User: Which surface does the nanobody cover on this target, the PTS lactose/cellobiose transporter subunit IIA from Eubacteriales?

Target: MEKQNSLETELETFEDNVMALITNGGSAKSEYVKAIQYSREGKFEKANEIYENATKMYDQAHSVHFSMIGMENMVPRNQMESLLLIHAEDQLNSAETFKILYEEFKELYKMIRN

Starting nanobody: QVQLQESGGGLVQPGGSLRLSCAASGSISSFNIMGWYRQVPGKERELVATILPDGETFFADSARGRFTISRGNAKNTVYLQMNNLKPEDTAVYYCWSFTADGGITNTWGQGTQVTVSS

Reply: The site is almost entirely helical, taking in target residues between L7 and S27, M57, and a stretch from Q79 to Q91. Numbering runs sequentially along each chain, not by an antibody scheme. All structures and outcomes here are predictions, and real binding may differ.

User: What do F58M and F59L do in the binder's CDR2?

Reply: Their predicted effect is negative. The starting design has no reliable placement on the target, and replacing these aromatic rings with aliphatic side chains does not supply one, so contacts cannot explain the decline.

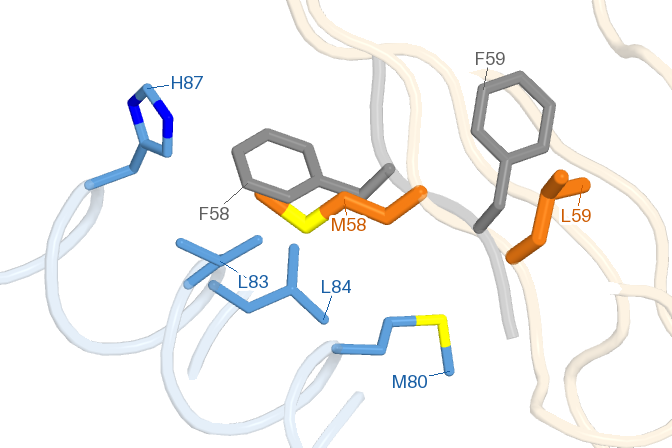
F58M and F59L near target M80, L83, L84 and H87, with old side chains gray, new ones orange and target residues blue. In every panel, a dashed line is a polar contact in that particular model; the text counts only contacts that most of the models share.

User: What about F31P in CDR1?

Reply: This has a large positive predicted effect and becomes the best design so far. The nanobody now takes a defined position, with P31 against target T23. Proline restricts the backbone and is smaller than phenylalanine, so loop shape or fit may be responsible.

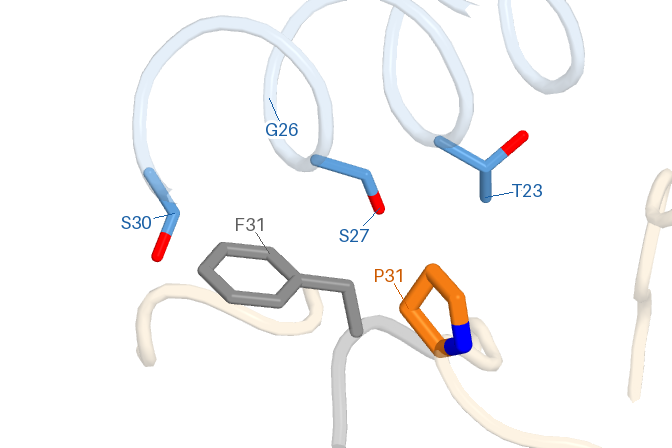
F31P beside target T23, G26, S27 and S30.

User: With P31 in place, how does I104W in CDR3 fare?

Reply: The predicted effect is strongly negative. Binder I104 rests against target E10, L11 and D16, whereas with tryptophan the complex becomes uncertain. The broad, rigid ring may not fit where isoleucine does.

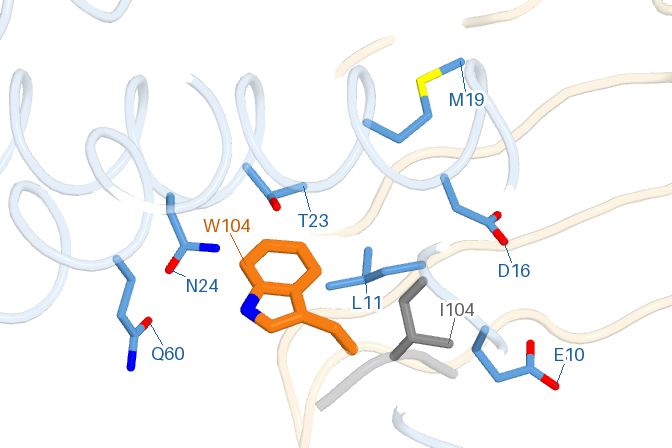
I104W laid onto the earlier design's pose, near target E10, L11, D16 and M19.

User: And E56S in CDR2 with D101V in CDR3?

Reply: The predicted effect is positive, making this the best design so far. Binder D101 has no consistent partner, but V101 nestles against target T23 and N24. S56 only grazes target H87, which E56 lay against.

Elsewhere, binder A100 gains contact with target L7 and a backbone hydrogen bond to T23, and binder P31 reaches target S27. Binder T50 loses target M80, and binder N106 loses its hydrogen bond to target D16. Valine is plausibly easier to bury than a charged aspartate, though neither substitution is tested alone.

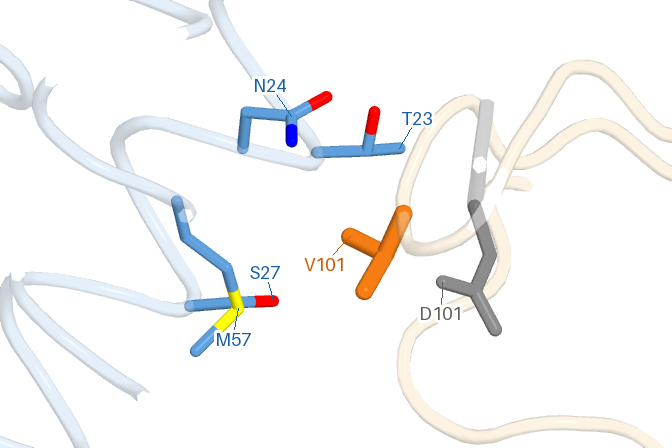
D101V with target T23, N24, S27 and M57.

User: What happens with T99V and A100L in CDR3?

Reply: They have a large negative predicted effect. Binder T99 only brushes target T23, but A100 tucks against target L7 and A20 while its backbone bonds to T23. The variant has no dependable binding position. Leucine may crowd a space suited to alanine, although losing the threonine hydroxyl could also matter.

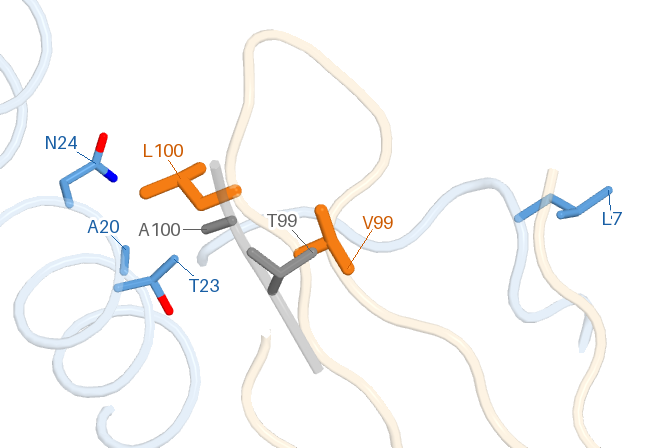
A100L and T99V near target L7, A20, T23 and N24.

User: How about F58V together with I104K?

Reply: Here the predicted effect is sharply negative. Binder F58 covers target M80, L83, L84 and H87, while binder I104 now meets target L7, E10 and L11. After the substitutions, the model cannot place the nanobody reliably. Valine offers less surface to the first patch, and lysine brings charge to the leucines of the second, so either could be costly.

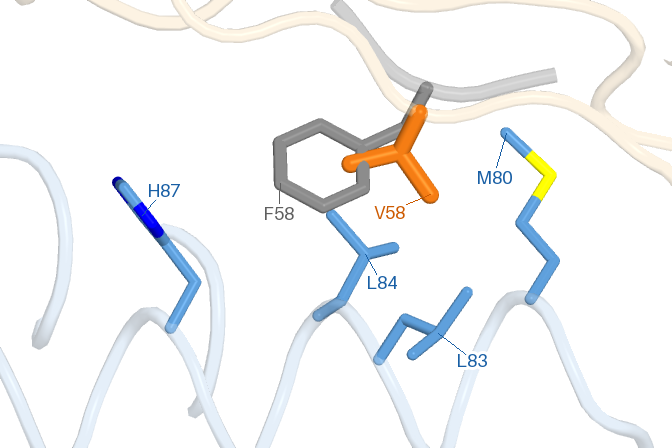
F58V beside target M80, L83, L84 and H87.

User: What comes of N32Y in CDR1 and N106K in CDR3?

Reply: The pair's predicted effect is positive, and both carry forward in the best design so far. Binder N106 has no regular partner at this stage, whereas K106 forms a salt bridge with target D16. Position 32 makes no lasting target contact as either residue. Binder V101 also gains a backbone hydrogen bond to target N24, while binder P31 eases away from target S27. The charge pairing is the likeliest explanation, but tyrosine could help indirectly.

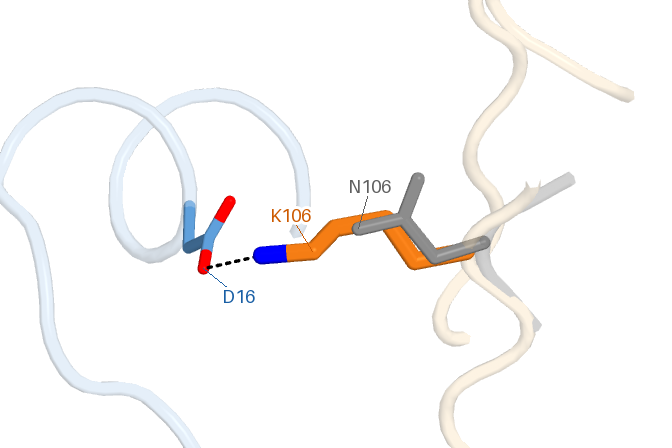
N106K and target D16.

User: What do F98Y and T99L do in CDR3?

Reply: Their predicted effect is large and negative. Binder F98 lies across target D16, M19 and A20. Y98 adds a hydrogen bond to D16 but loses A20, and L99 gives up threonine's light touch on target T23.

The nanobody shifts, and binder A100 loses target L7, A20 and its backbone bond to T23, though it now leans on T23. The new hydrogen bond apparently cannot make up for the disturbed loop.

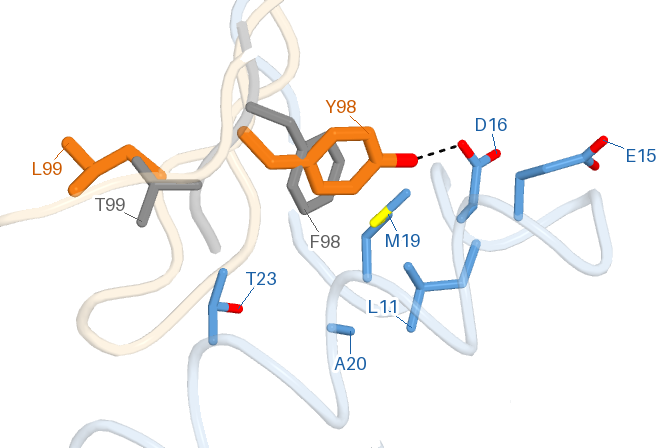
F98Y and T99L near target D16, M19, A20 and T23.

User: And restoring the starting residues with P31F and V101D?

Reply: The predicted effect is heavily negative. Binder F31 meets target G26, S27 and S30, where proline only skims T23 and S27, and binder K106 draws closer to target D16. However, D101 loses valine's contacts with target T23, N24 and M57, along with the backbone bond to N24. Binder A100 also loses its hold on target L7, A20 and T23. The extra CDR1 contact seems a poor exchange for those CDR3 interactions.

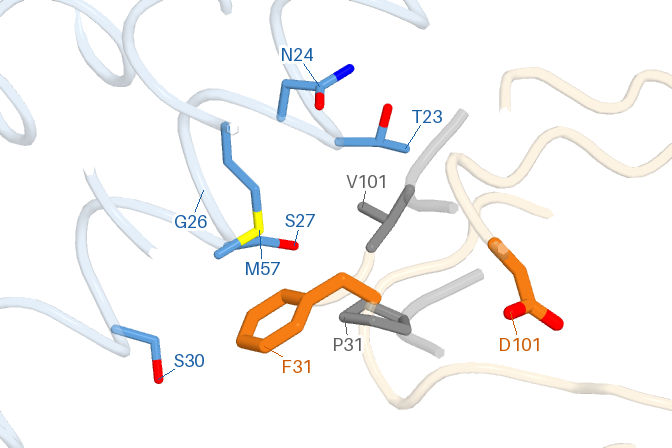
P31F and V101D with target T23, N24, G26, S27, S30 and M57.

User: What does F98W do by itself?

Reply: It has a strongly negative predicted effect. Like phenylalanine, W98 touches target M19 and A20, but it trades D16 for T23. Binder A100 again loses target L7, A20 and the backbone bond to T23. This single substitution suggests that a larger ring displaces the neighboring part of CDR3.

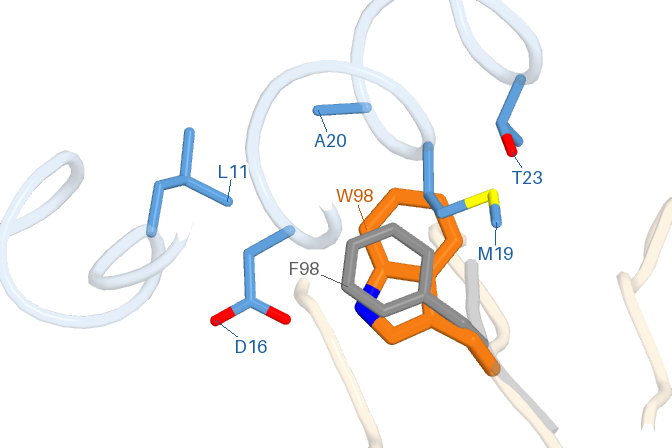
F98W among target L11, D16, M19, A20 and T23.

User: How does the design with P31V and D54S fare?

Reply: The predicted effect is negative, by a wide margin. Binder P31 touches target T23 and S27 lightly, and D54 in CDR2 hydrogen-bonds to target H87. With both replaced, the binding position is unresolved. Serine may be too short for that bond, and valine lacks proline's backbone constraint, but their contributions cannot be separated.

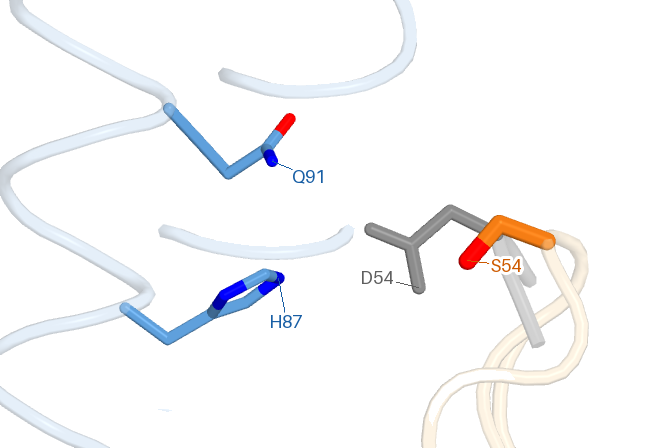
D54S laid onto the earlier design's pose, near target H87 and Q91.

User: What about F98I with K106S?

Reply: A large negative effect is predicted. The substitutions remove the binder's flat ring over target D16, M19 and A20 and its salt bridge to D16, and no trustworthy complex emerges. Branched isoleucine may fit that surface poorly, while serine has neither lysine's reach nor its charge.

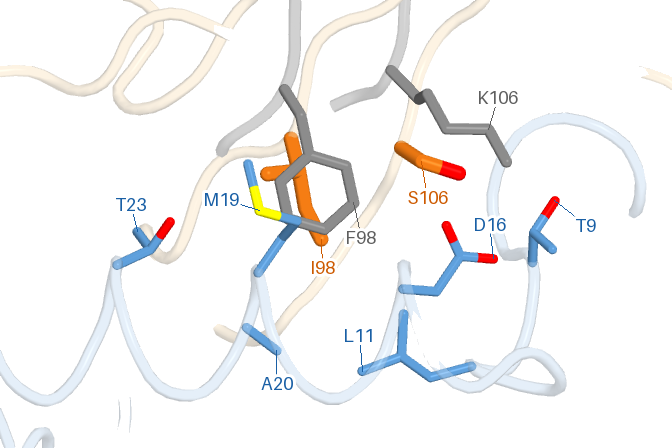
F98I and K106S near target D16, M19, A20 and T23.

User: And L52Y in CDR2?

Reply: For this substitution the predicted effect is strongly negative. Binder L52 sits against target I22 and H87, but with tyrosine the nanobody has no clear placement. A longer, rigid side chain with a polar tip probably does not fit there.

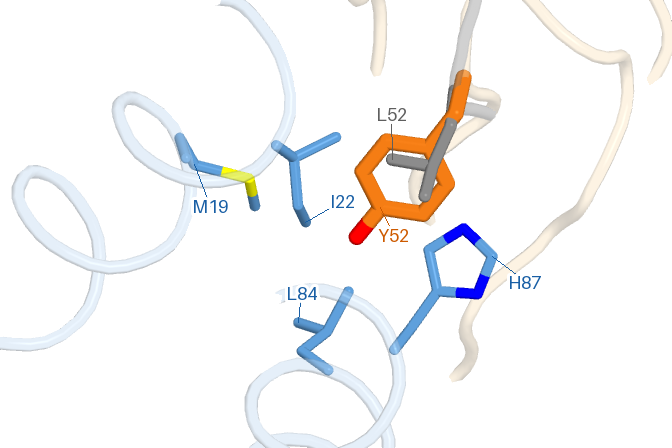
L52Y laid onto the earlier design's pose, near target M19, I22, L84 and H87.

User: What does W96E do at the base of CDR3?

Reply: Its predicted effect is roughly neutral, so the best design so far keeps W96. Tryptophan contacts target M19, whereas glutamate loses that contact and puts a negative charge near target D16. Both changes look unfavorable, and the contacts do not explain why they are tolerated.

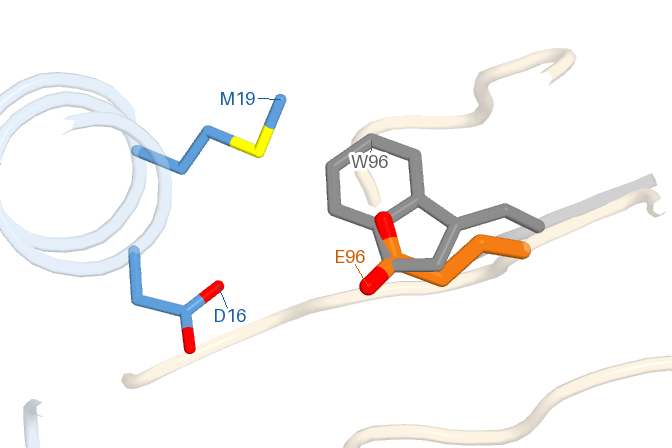
W96E with target D16 and M19.

User: How do P31M and V101A fare together?

Reply: Their predicted effect is very negative. Binder M31 lies against target G26 and S27, more contact than proline makes, but A101 merely grazes S27, giving up valine's hold on T23, N24 and M57. Binder A100 and I104 both lose target L7, while binder T50 gains target M19 and binder K106 presses closer to target D16. Alanine may be too small to seat CDR3, though losing proline could contribute.

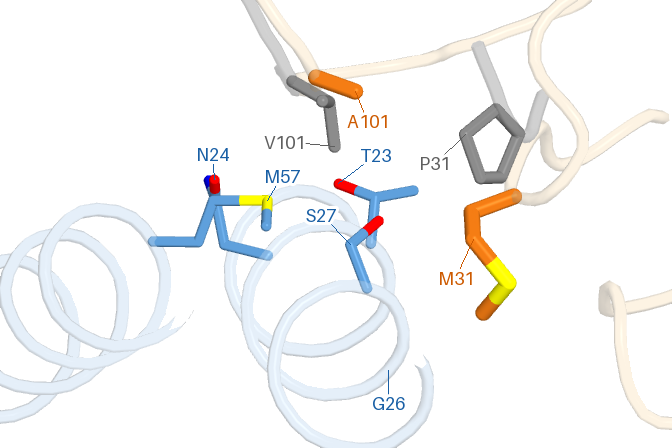
V101A and P31M with target T23, N24, G26, S27 and M57.

User: What about T50E and L52R in CDR2?

Reply: The predicted effect is large and negative. In the best design so far, binder T50 is back against target M80, and binder L52 meets target I22 and H87. The variant cannot be positioned with any certainty. Long, charged side chains are probably hard to accommodate on this largely nonpolar surface.

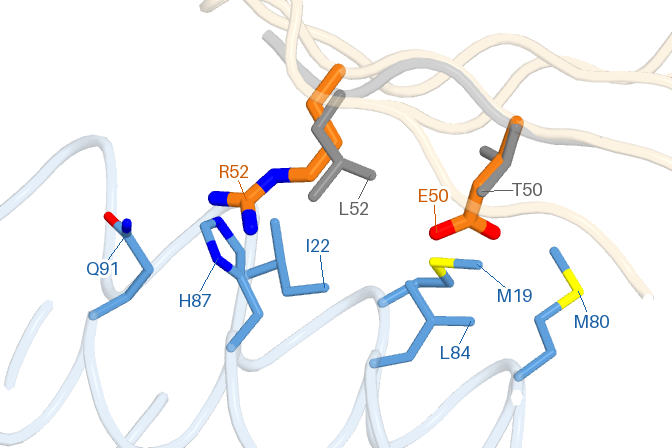
L52R and T50E laid onto the earlier design's pose, near target M19, I22, M80 and H87.

User: And K106R?

Reply: The predicted effect is essentially neutral, and lysine stays. Arginine preserves the salt bridge to target D16, although binder F98 loses its contact with that residue. Either long, positively charged side chain appears to serve.

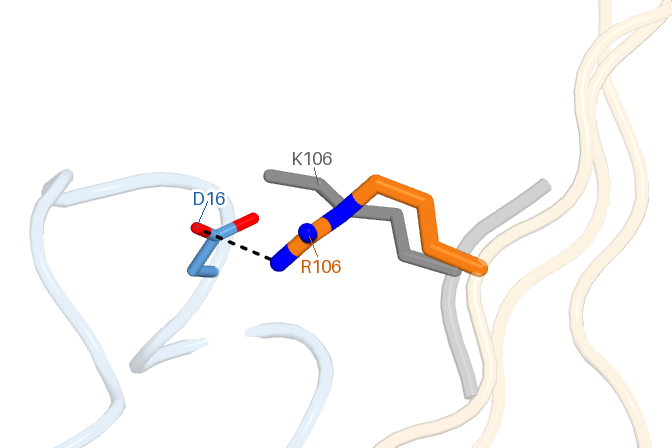
K106R and target D16.

User: Which design is best overall, and what does this target want from a binder?

Reply: The best carries F31P, N32Y, E56S, D101V and N106K, a large predicted improvement over the start.

Final nanobody: QVQLQESGGGLVQPGGSLRLSCAASGSISSPYIMGWYRQVPGKERELVATILPDGSTFFADSARGRFTISRGNAKNTVYLQMNNLKPEDTAVYYCWSFTAVGGITKTWGQGTQVTVSS

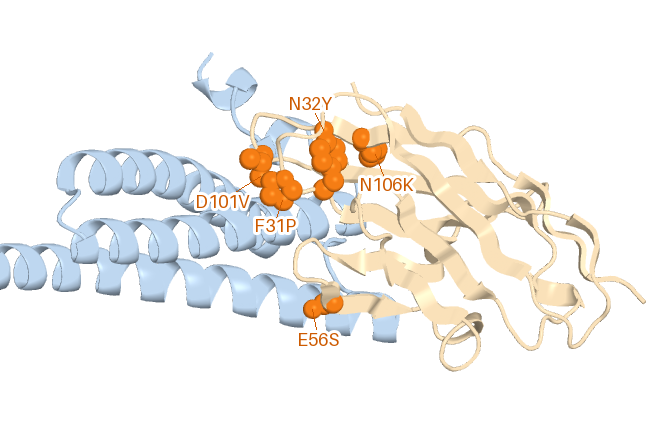
The whole final complex, with the target pale blue, the binder pale orange and side chains that differ from the start as orange spheres.

The predictions favor a closely fitted, mostly nonpolar CDR3: F98 over target D16, M19 and A20, a small A100 by L7 and A20, V101 against T23, N24 and M57, and I104 by L7, E10 and L11. The backbone at binder positions 100 and 101 bonds to target T23 and N24, and lysine or arginine at 106 pairs with target D16. Binder position 96 is more forgiving.

In CDR1 they favor proline at 31, despite its slight contact, while binder I33 covers target M19, I22 and T23. In CDR2 they favor leucine at 52 against target I22 and H87, an aromatic F58 over M80, L83, L84 and H87, and D54 hydrogen-bonded to H87. Binder T50 and framework L47 also meet target M80, and framework R64 bonds to target Q79.

The clearest things to avoid are larger rings at binder positions 52, 98 and 104. Paired substitutions also argue, less firmly, against charge at 50, 52, 101 or 104, extra bulk at 100, and smaller side chains at 58 or 101. Here the predictions favor keeping CDR3 seated over adding a contact that disturbs it.